Q: The target is a diguanylate cyclase from Pseudoalteromonas sp. BSi20652, or possibly one domain of it: MLVDVDYFKNYNDLYGHQEGDTALKALSDVLKHTAQANNGMAARYGGEEFIVLFEQLAYETFIDISEQLLQNVNNLNLPHEASKVSEFLTVSVGCAFASGDAISSEKIVAKSLIKEADIMLYKAKNAGRNKALTKSI

The starting design is an 88-residue minibinder: MKPLAAFLKEKYGEAGVTAEQINELLDKGDQTNDPARFSRLKTMIFTLIDILKRALKYRGASEEKVEEYAGLYLTEVEKAEERFRRRQ

The predicted pose of the binder on its target:
Amino acid sequence: MLVDVDYFKNYNDLYGHQEGDTALKALSDVLKHTAQANNGMAARYGGEEFIVLFEQLAYETFIDISEQLLQNVNNLNLPHEASKVSEFLTVSVGCAFASGDAISSEKIVAKSLIKEADIMLYKAKNAGRNKALTKSI
Amino acid sequence: MKPLAAFLKEKYGEAGVTAEQINELLDKGDQTNDPARFSRLKTMIFTLIDILKRALKYRGASEEKVEEYAGLYLTEVEKAEERFRRRQ
């Protein structure tokens, strides 16, 4: 799962960098908690960009977790007066799910997972933000 | 690899945290004899190596340094694969 904060530049422009950093810390904690509850891990790799990954899940559980992430971020109740999609801070999520039947090497599977998650994240943003889209590979 | 992760954390912040997570997964790989689990752990490690590269770039590391640090973790995966094969 690749996660990006919706309208975060606007958030920093409106509330300042200190408030932006506070919001990113709160988001990081939510993502870490959600990941750990399902034996996964979360990492931040950009200013407002995060990954969440899991070793093994059922597809339906993976989808449920993506929806839980959206809910948990919304439940932070962080006002975002410069957002075009919500009165609160939201995220967009791009997800990729690999079945256990892949014949490709682990390195190729990892590259495909990241590529498809990036595509799904781009599509989630273009479809109105504040949503998760998933591709099975 | 603990000293490298600590250095990256000091110099590149979140990249060092990602490096620590790779180290944790390498350790889990050394503790399993299940080929299916080892394969899943390798997929996660390769994913995190790509994320490590993104984090290093975001923090201003040169392309040469990005490839150098990623290469060190790829070598560690090769060593872990050899150790796993010997346990089989």

Where do they meet?

A: Every structure and binding effect here is computed, not measured. The binder lays its third helix, helped by its second, across a target sheet and a neighboring helix. The target offers a hydrophobic patch that includes Met41, Tyr45, Leu53, Ala110 and Ile114, bordered by the acidic Glu55, Glu106 and Asp118.

Q: The first trial puts isoleucine in place of the binder's Arg54, which rests on target Tyr45 and forms a salt bridge with Asp118. What happens?

A: The replacement is predicted to be neutral, so the starting design stays. Ile54 keeps the Tyr45 contact but loses the bridge. Binder Asp50 pairs with target Lys111, which may compensate.

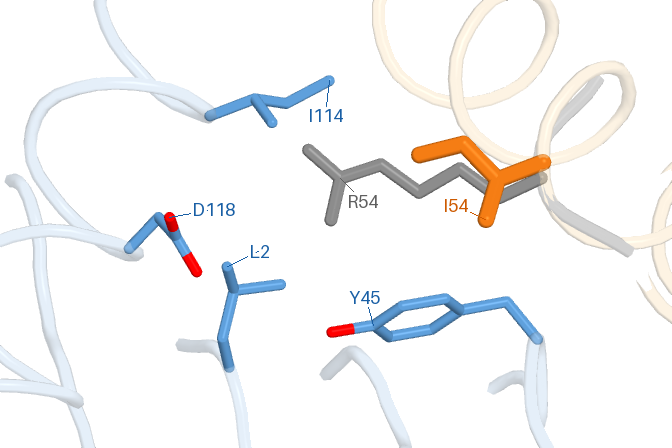
Isoleucine in place of Arg54 near target Tyr45 and Asp118, with the old side chain gray, the new one orange and target residues blue. In every panel, a dashed line is a polar contact in that particular model; the discussion ignores those that don't recur across predictions.

Q: What about tyrosine in place of the binder's Phe46, which lies against target Glu106 and Lys107?

A: It scores level with the best design so far and is not kept. Tyrosine touches the same residues, and its hydroxyl finds no evident partner.

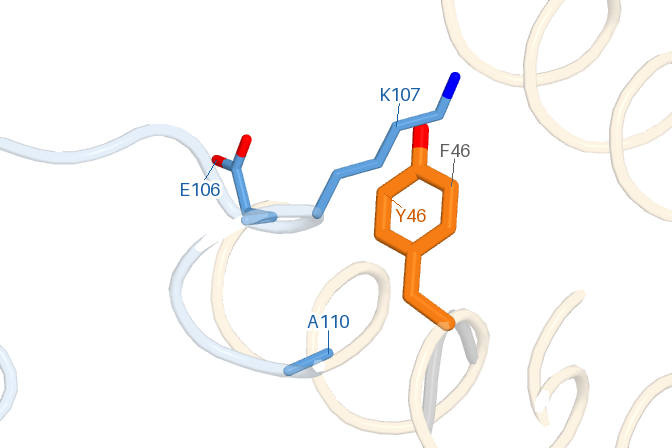
Tyrosine in place of Phe46, with target Glu106, Lys107 and Ala110.

Q: Binder Arg37 forms a salt bridge with target Glu55. How does leucine fare there?

A: It is predicted to impair binding severely and is dropped. Leu37 only grazes Glu55 and cannot pair with its charge. Binder Leu41 also loses Glu55, Ala55 loses target Tyr45, and Arg54 trades target Asp118 for Glu49. A new bridge from binder Lys28 to Glu55 does not make up the loss, suggesting that Arg37 helps seat the whole helix.

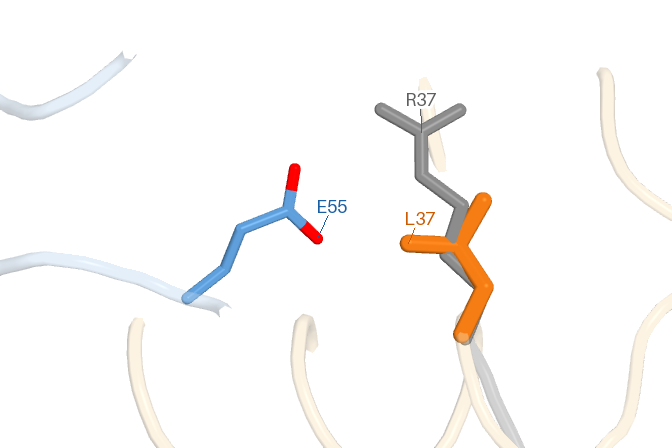
Leucine in place of Arg37, with target Glu55.

Q: Binder Gln21, on the second helix, touches target Met41 and hydrogen-bonds to the backbone of Ala42. What does leucine do in its place?

A: It is predicted to boost binding, and this becomes the best design so far. Leu21 keeps the Met41 contact without the hydrogen bond, while binder Thr47 loses touch with target Leu53. A nonpolar side chain probably suits the methionine better, and burying glutamine's amide may have cost more than its bond repaid.

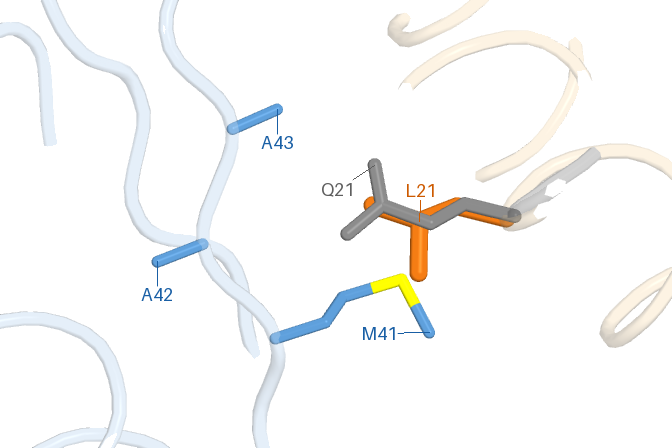
Leucine in place of Gln21, with target Met41, Ala42 and Ala43.

Q: With Leu21 carried forward, what about isoleucine in place of binder Thr43, which meets target Glu106, Val109 and Ala110?

A: The predicted effect is neutral, and threonine stays. Isoleucine has the same neighbors, so the extra hydrophobic bulk seems to add little by itself.

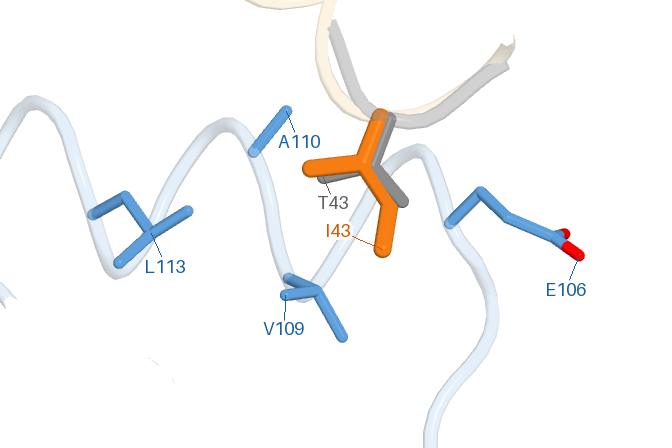
Isoleucine in place of Thr43, with target Glu106, Val109, Ala110 and Leu113.

Q: The next trial puts isoleucine in place of binder Leu21, lysine in place of Arg40, threonine in place of Ile51 and proline in place of Arg54. On the target, Leu21 touches Met41, Arg40 bonds with Glu55 and Gln56, binder Ile51 meets Tyr45, Ile51 and Ile114, and Arg54 reaches Tyr45 and Asp118. What is the outcome?

A: This scores far below the best design so far and is discarded. No reliable binding arrangement emerges, so there are no new contacts to read. Proline may disrupt the third helix, and threonine brings polarity to a hydrophobic spot, but no single replacement can be blamed.

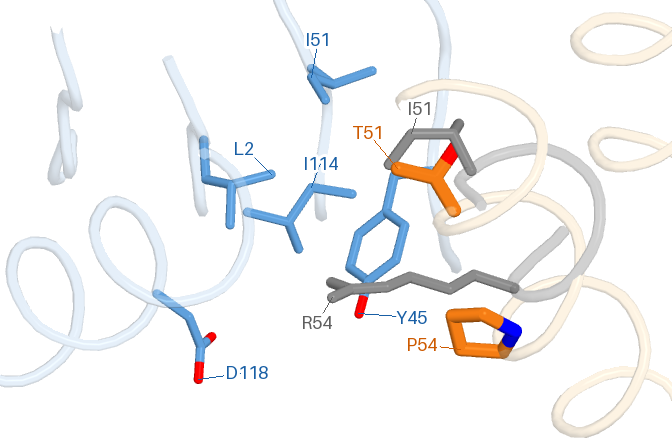
Threonine in place of Ile51 and proline in place of Arg54, with target Tyr45, Ile51, Ile114 and Asp118.

Q: Binder Met44 spans target Met41, Leu53, Phe54 and Glu55. What if valine takes its place?

A: That is predicted to diminish binding, so methionine stays. Val44 reaches only Met41. Binder Arg40 also stops lying against Glu55, although Thr47 regains target Leu53. Valine is probably too short to fill the space that a long, flexible methionine covers.

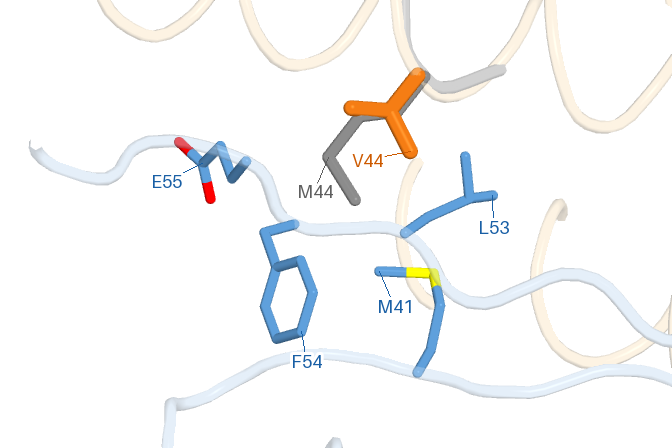
Valine in place of Met44, with target Met41, Leu53, Phe54 and Glu55.

Q: And threonine in place of binder Asp50, which only brushes target Ile114?

A: Predicted binding is essentially unchanged, and the replacement is set aside. Thr50 settles against Ile114, but binder Met44 loses target Met41, so gain and loss may cancel.

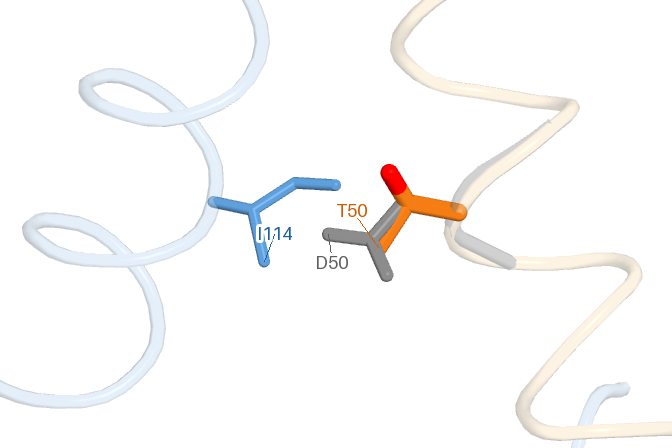
Threonine in place of Asp50, with target Ile114.

Q: Now glutamine goes in place of binder Glu14, lysine in place of Arg40, valine in place of Met44 and leucine in place of Arg54. On the target, Glu14 touches Arg44, Arg40 holds Glu55 and Gln56, Met44 covers Met41 and Leu53 through Glu55, and Arg54 meets Tyr45 and Asp118. How does this compare?

A: The combination is predicted to be strongly deleterious and is dropped. The binder cannot be placed on the target with confidence. Val44 is unfavorable alone and probably contributes. Lys40 appears in both trials so far that leave the placement uncertain, but never by itself, so its role is unresolved.

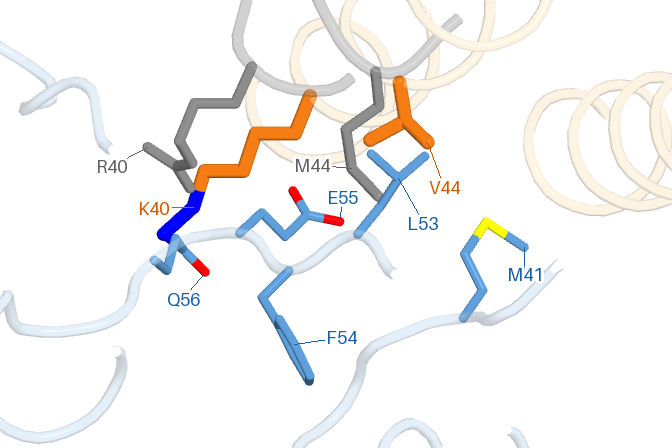
Valine in place of Met44 and lysine in place of Arg40, with target Met41, Leu53, Phe54, Glu55 and Gln56.

Q: Binder Leu74, on the fourth helix, has only a glancing contact with target Lys107. What does phenylalanine do there?

A: It scores about the same, so leucine remains. The ring does lie against Lys107, but a contact with a flexible side chain at the rim is probably worth little.

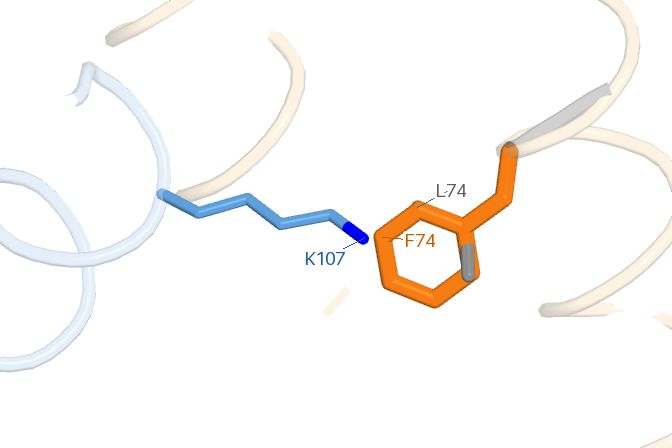
Phenylalanine in place of Leu74, with target Lys107.

Q: What about valine in place of binder Leu48, which sits on target Leu53?

A: This is predicted to impair binding and is not kept. Val48 still touches Leu53, while binder Glu24 gains target Met41 and Asp50 pairs with target Lys111, so the contacts do not explain the decline. Valine may fit less snugly, and it is less favorable in a helix.

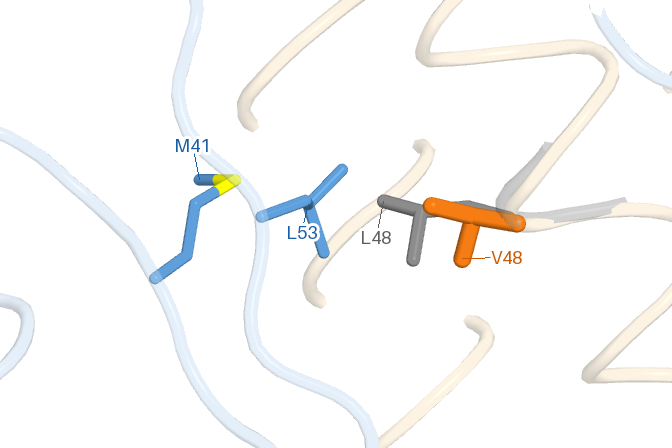
Valine in place of Leu48, with target Met41 and Leu53.

Q: Another trial puts alanine in place of binder Ser39, tryptophan in place of Thr43, glutamate in place of Phe46 and phenylalanine in place of Leu48. On the target, Ser39 hydrogen-bonds to Glu106, Thr43 meets Glu106, Val109 and Ala110, Phe46 touches Glu106 and Lys107, and Leu48 rests on Leu53. What follows?

A: Together they are predicted to diminish binding sharply, and none is kept. The binder shifts position. Trp43 now reaches target Leu53, Ile103, Ala110 and Leu113, and Phe48 meets Met41, Ala43 and Leu53. Ala39 moves to target Ser104, Glu46 has no lasting partner, and binder Lys42 loses its bridge to Glu106. The added bulk may pry the helix away from Glu106, and Glu46 may repel it, but these effects cannot be separated.

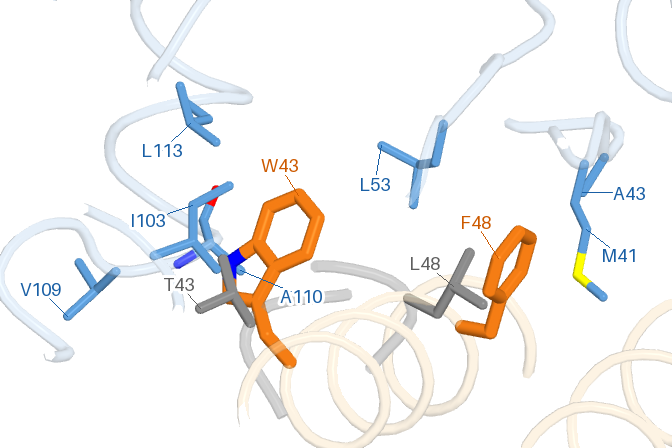
Tryptophan in place of Thr43 and phenylalanine in place of Leu48, with target Met41, Ala43, Leu53, Ile103, Ala110 and Leu113.

Q: Consider glutamate in place of binder Asp27, isoleucine in place of both Thr43 and Thr47, and tyrosine in place of Phe46. Asp27 has no stable target contact, Thr47 touches target Ile114, and Thr43 and Phe46 lie along the target helix from Glu106 to Ala110. What is the result?

A: The set is predicted to be neutral and is not carried forward. Ile47 spreads across target Ala110, Leu113 and Ile114, Ile43 and Tyr46 keep the old contacts, and Glu27 stays out of the interface. Why the broader hydrophobic contact brings no gain is unclear.

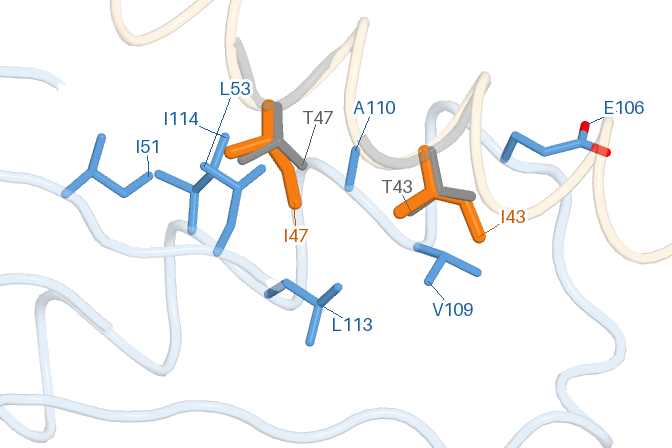
Isoleucine in place of Thr43 and Thr47, with target Glu106, Val109, Ala110, Leu113 and Ile114.

Q: Suppose isoleucine again goes in place of binder Thr43 and Thr47, now with valine in place of Thr18 and threonine in place of Asp50. On the target, Thr43 meets Glu106, Val109 and Ala110, Thr47 touches Ile114, Thr18 skims Ala43 and Arg44, and Asp50 brushes Ile114. What then?

A: This is predicted to improve binding and becomes the best design so far. Ile43 keeps its neighbors, Ile47 covers target Ala110, Leu113 and Ile114, and Thr50 rests on Ile114. Val18 lightly touches target Ala43, Arg44 and Tyr45, while binder Met44 loses target Met41. A more continuous nonpolar face against the target helix is a plausible reason. No replacement earns the credit individually: Ile43 and Thr50 are each neutral alone, Ile47 also appears in a neutral set, and Val18 is not isolated.

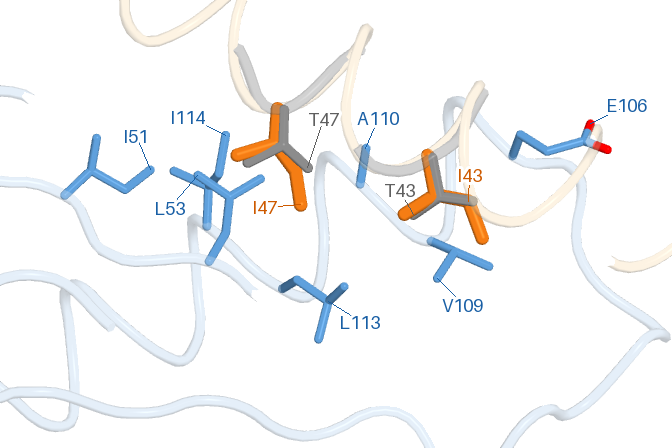
Isoleucine in place of Thr43 and Thr47, with target Glu106, Val109, Ala110, Leu113 and Ile114.

Q: On that design, what about threonine in place of binder Leu25, which touches target Met41?

A: It scores on a par with the best design so far, and leucine stays. Thr25 nearly loses Met41, but binder Met44 and Leu48 pick it up and Ile47 gains target Leu53. The neighbors appear to compensate.

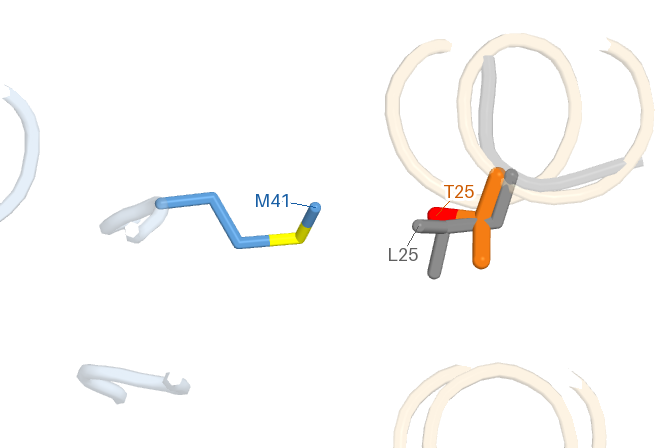
Threonine in place of Leu25, with target Met41.

Q: And isoleucine in place of binder Val18, which is in light contact with target Ala43, Arg44 and Tyr45?

A: The replacement is predicted to be neutral, so valine stays. Ile18 sits more firmly against Tyr45, but the extra carbon at this edge seems to matter little.

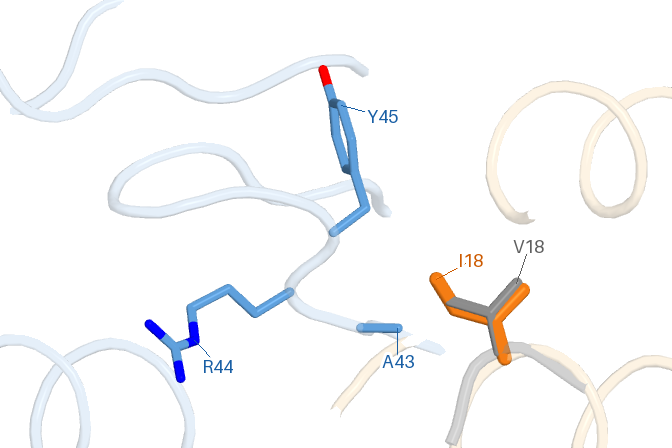
Isoleucine in place of Val18, with target Ala43, Arg44 and Tyr45.

Q: Which design is best overall?

A: It is the one carrying Val18, Leu21, Ile43, Ile47 and Thr50, which scores far above the start and has a confidently predicted interface: MKPLAAFLKEKYGEAGVVAELINELLDKGDQTNDPARFSRLKIMIFILITILKRALKYRGASEEKVEEYAGLYLTEVEKAEERFRRRQ

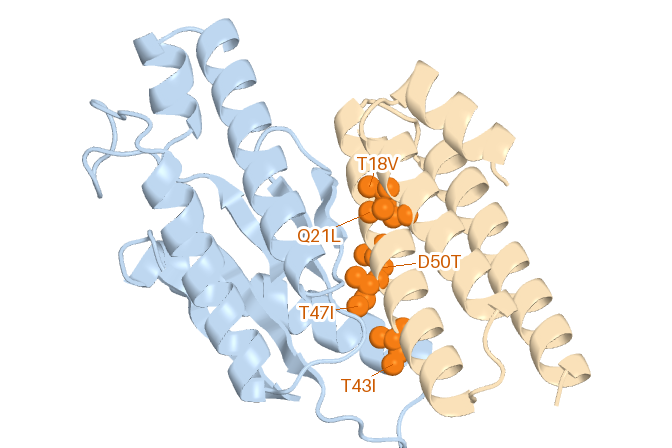
The whole final complex, with the target pale blue, the binder pale orange and the side chains that differ from the start as orange spheres.

Q: What does this target want from a binder?

A: The predictions favor a well-filled hydrophobic center with charged partners at its edges. That means leucine at binder position 21 against target Met41, a long methionine at 44 over target Leu53 and Phe54, and leucine at 48 on Leu53. Isoleucines at 43 and 47 and threonine at 50, facing the target helix from Glu106 to Ile114, are favored as a group with Val18.

At the edges, the predictions favor Arg37 against target Glu55. The best design also keeps binder Arg40 on Glu55 and Gln56, Ser39 and Lys42 on Glu106, and Ile51 on Tyr45, though none is tested alone. Binder positions 18, 25, 46, 54 and 74 tolerate the single replacements tried.

The predictions disfavor leucine at 37 and shortening 44 or 48 to valine. With less certainty, since these come only in combinations, they argue against proline in the third helix, bulky aromatics at 43 and 48, and an acidic side chain beside target Glu106.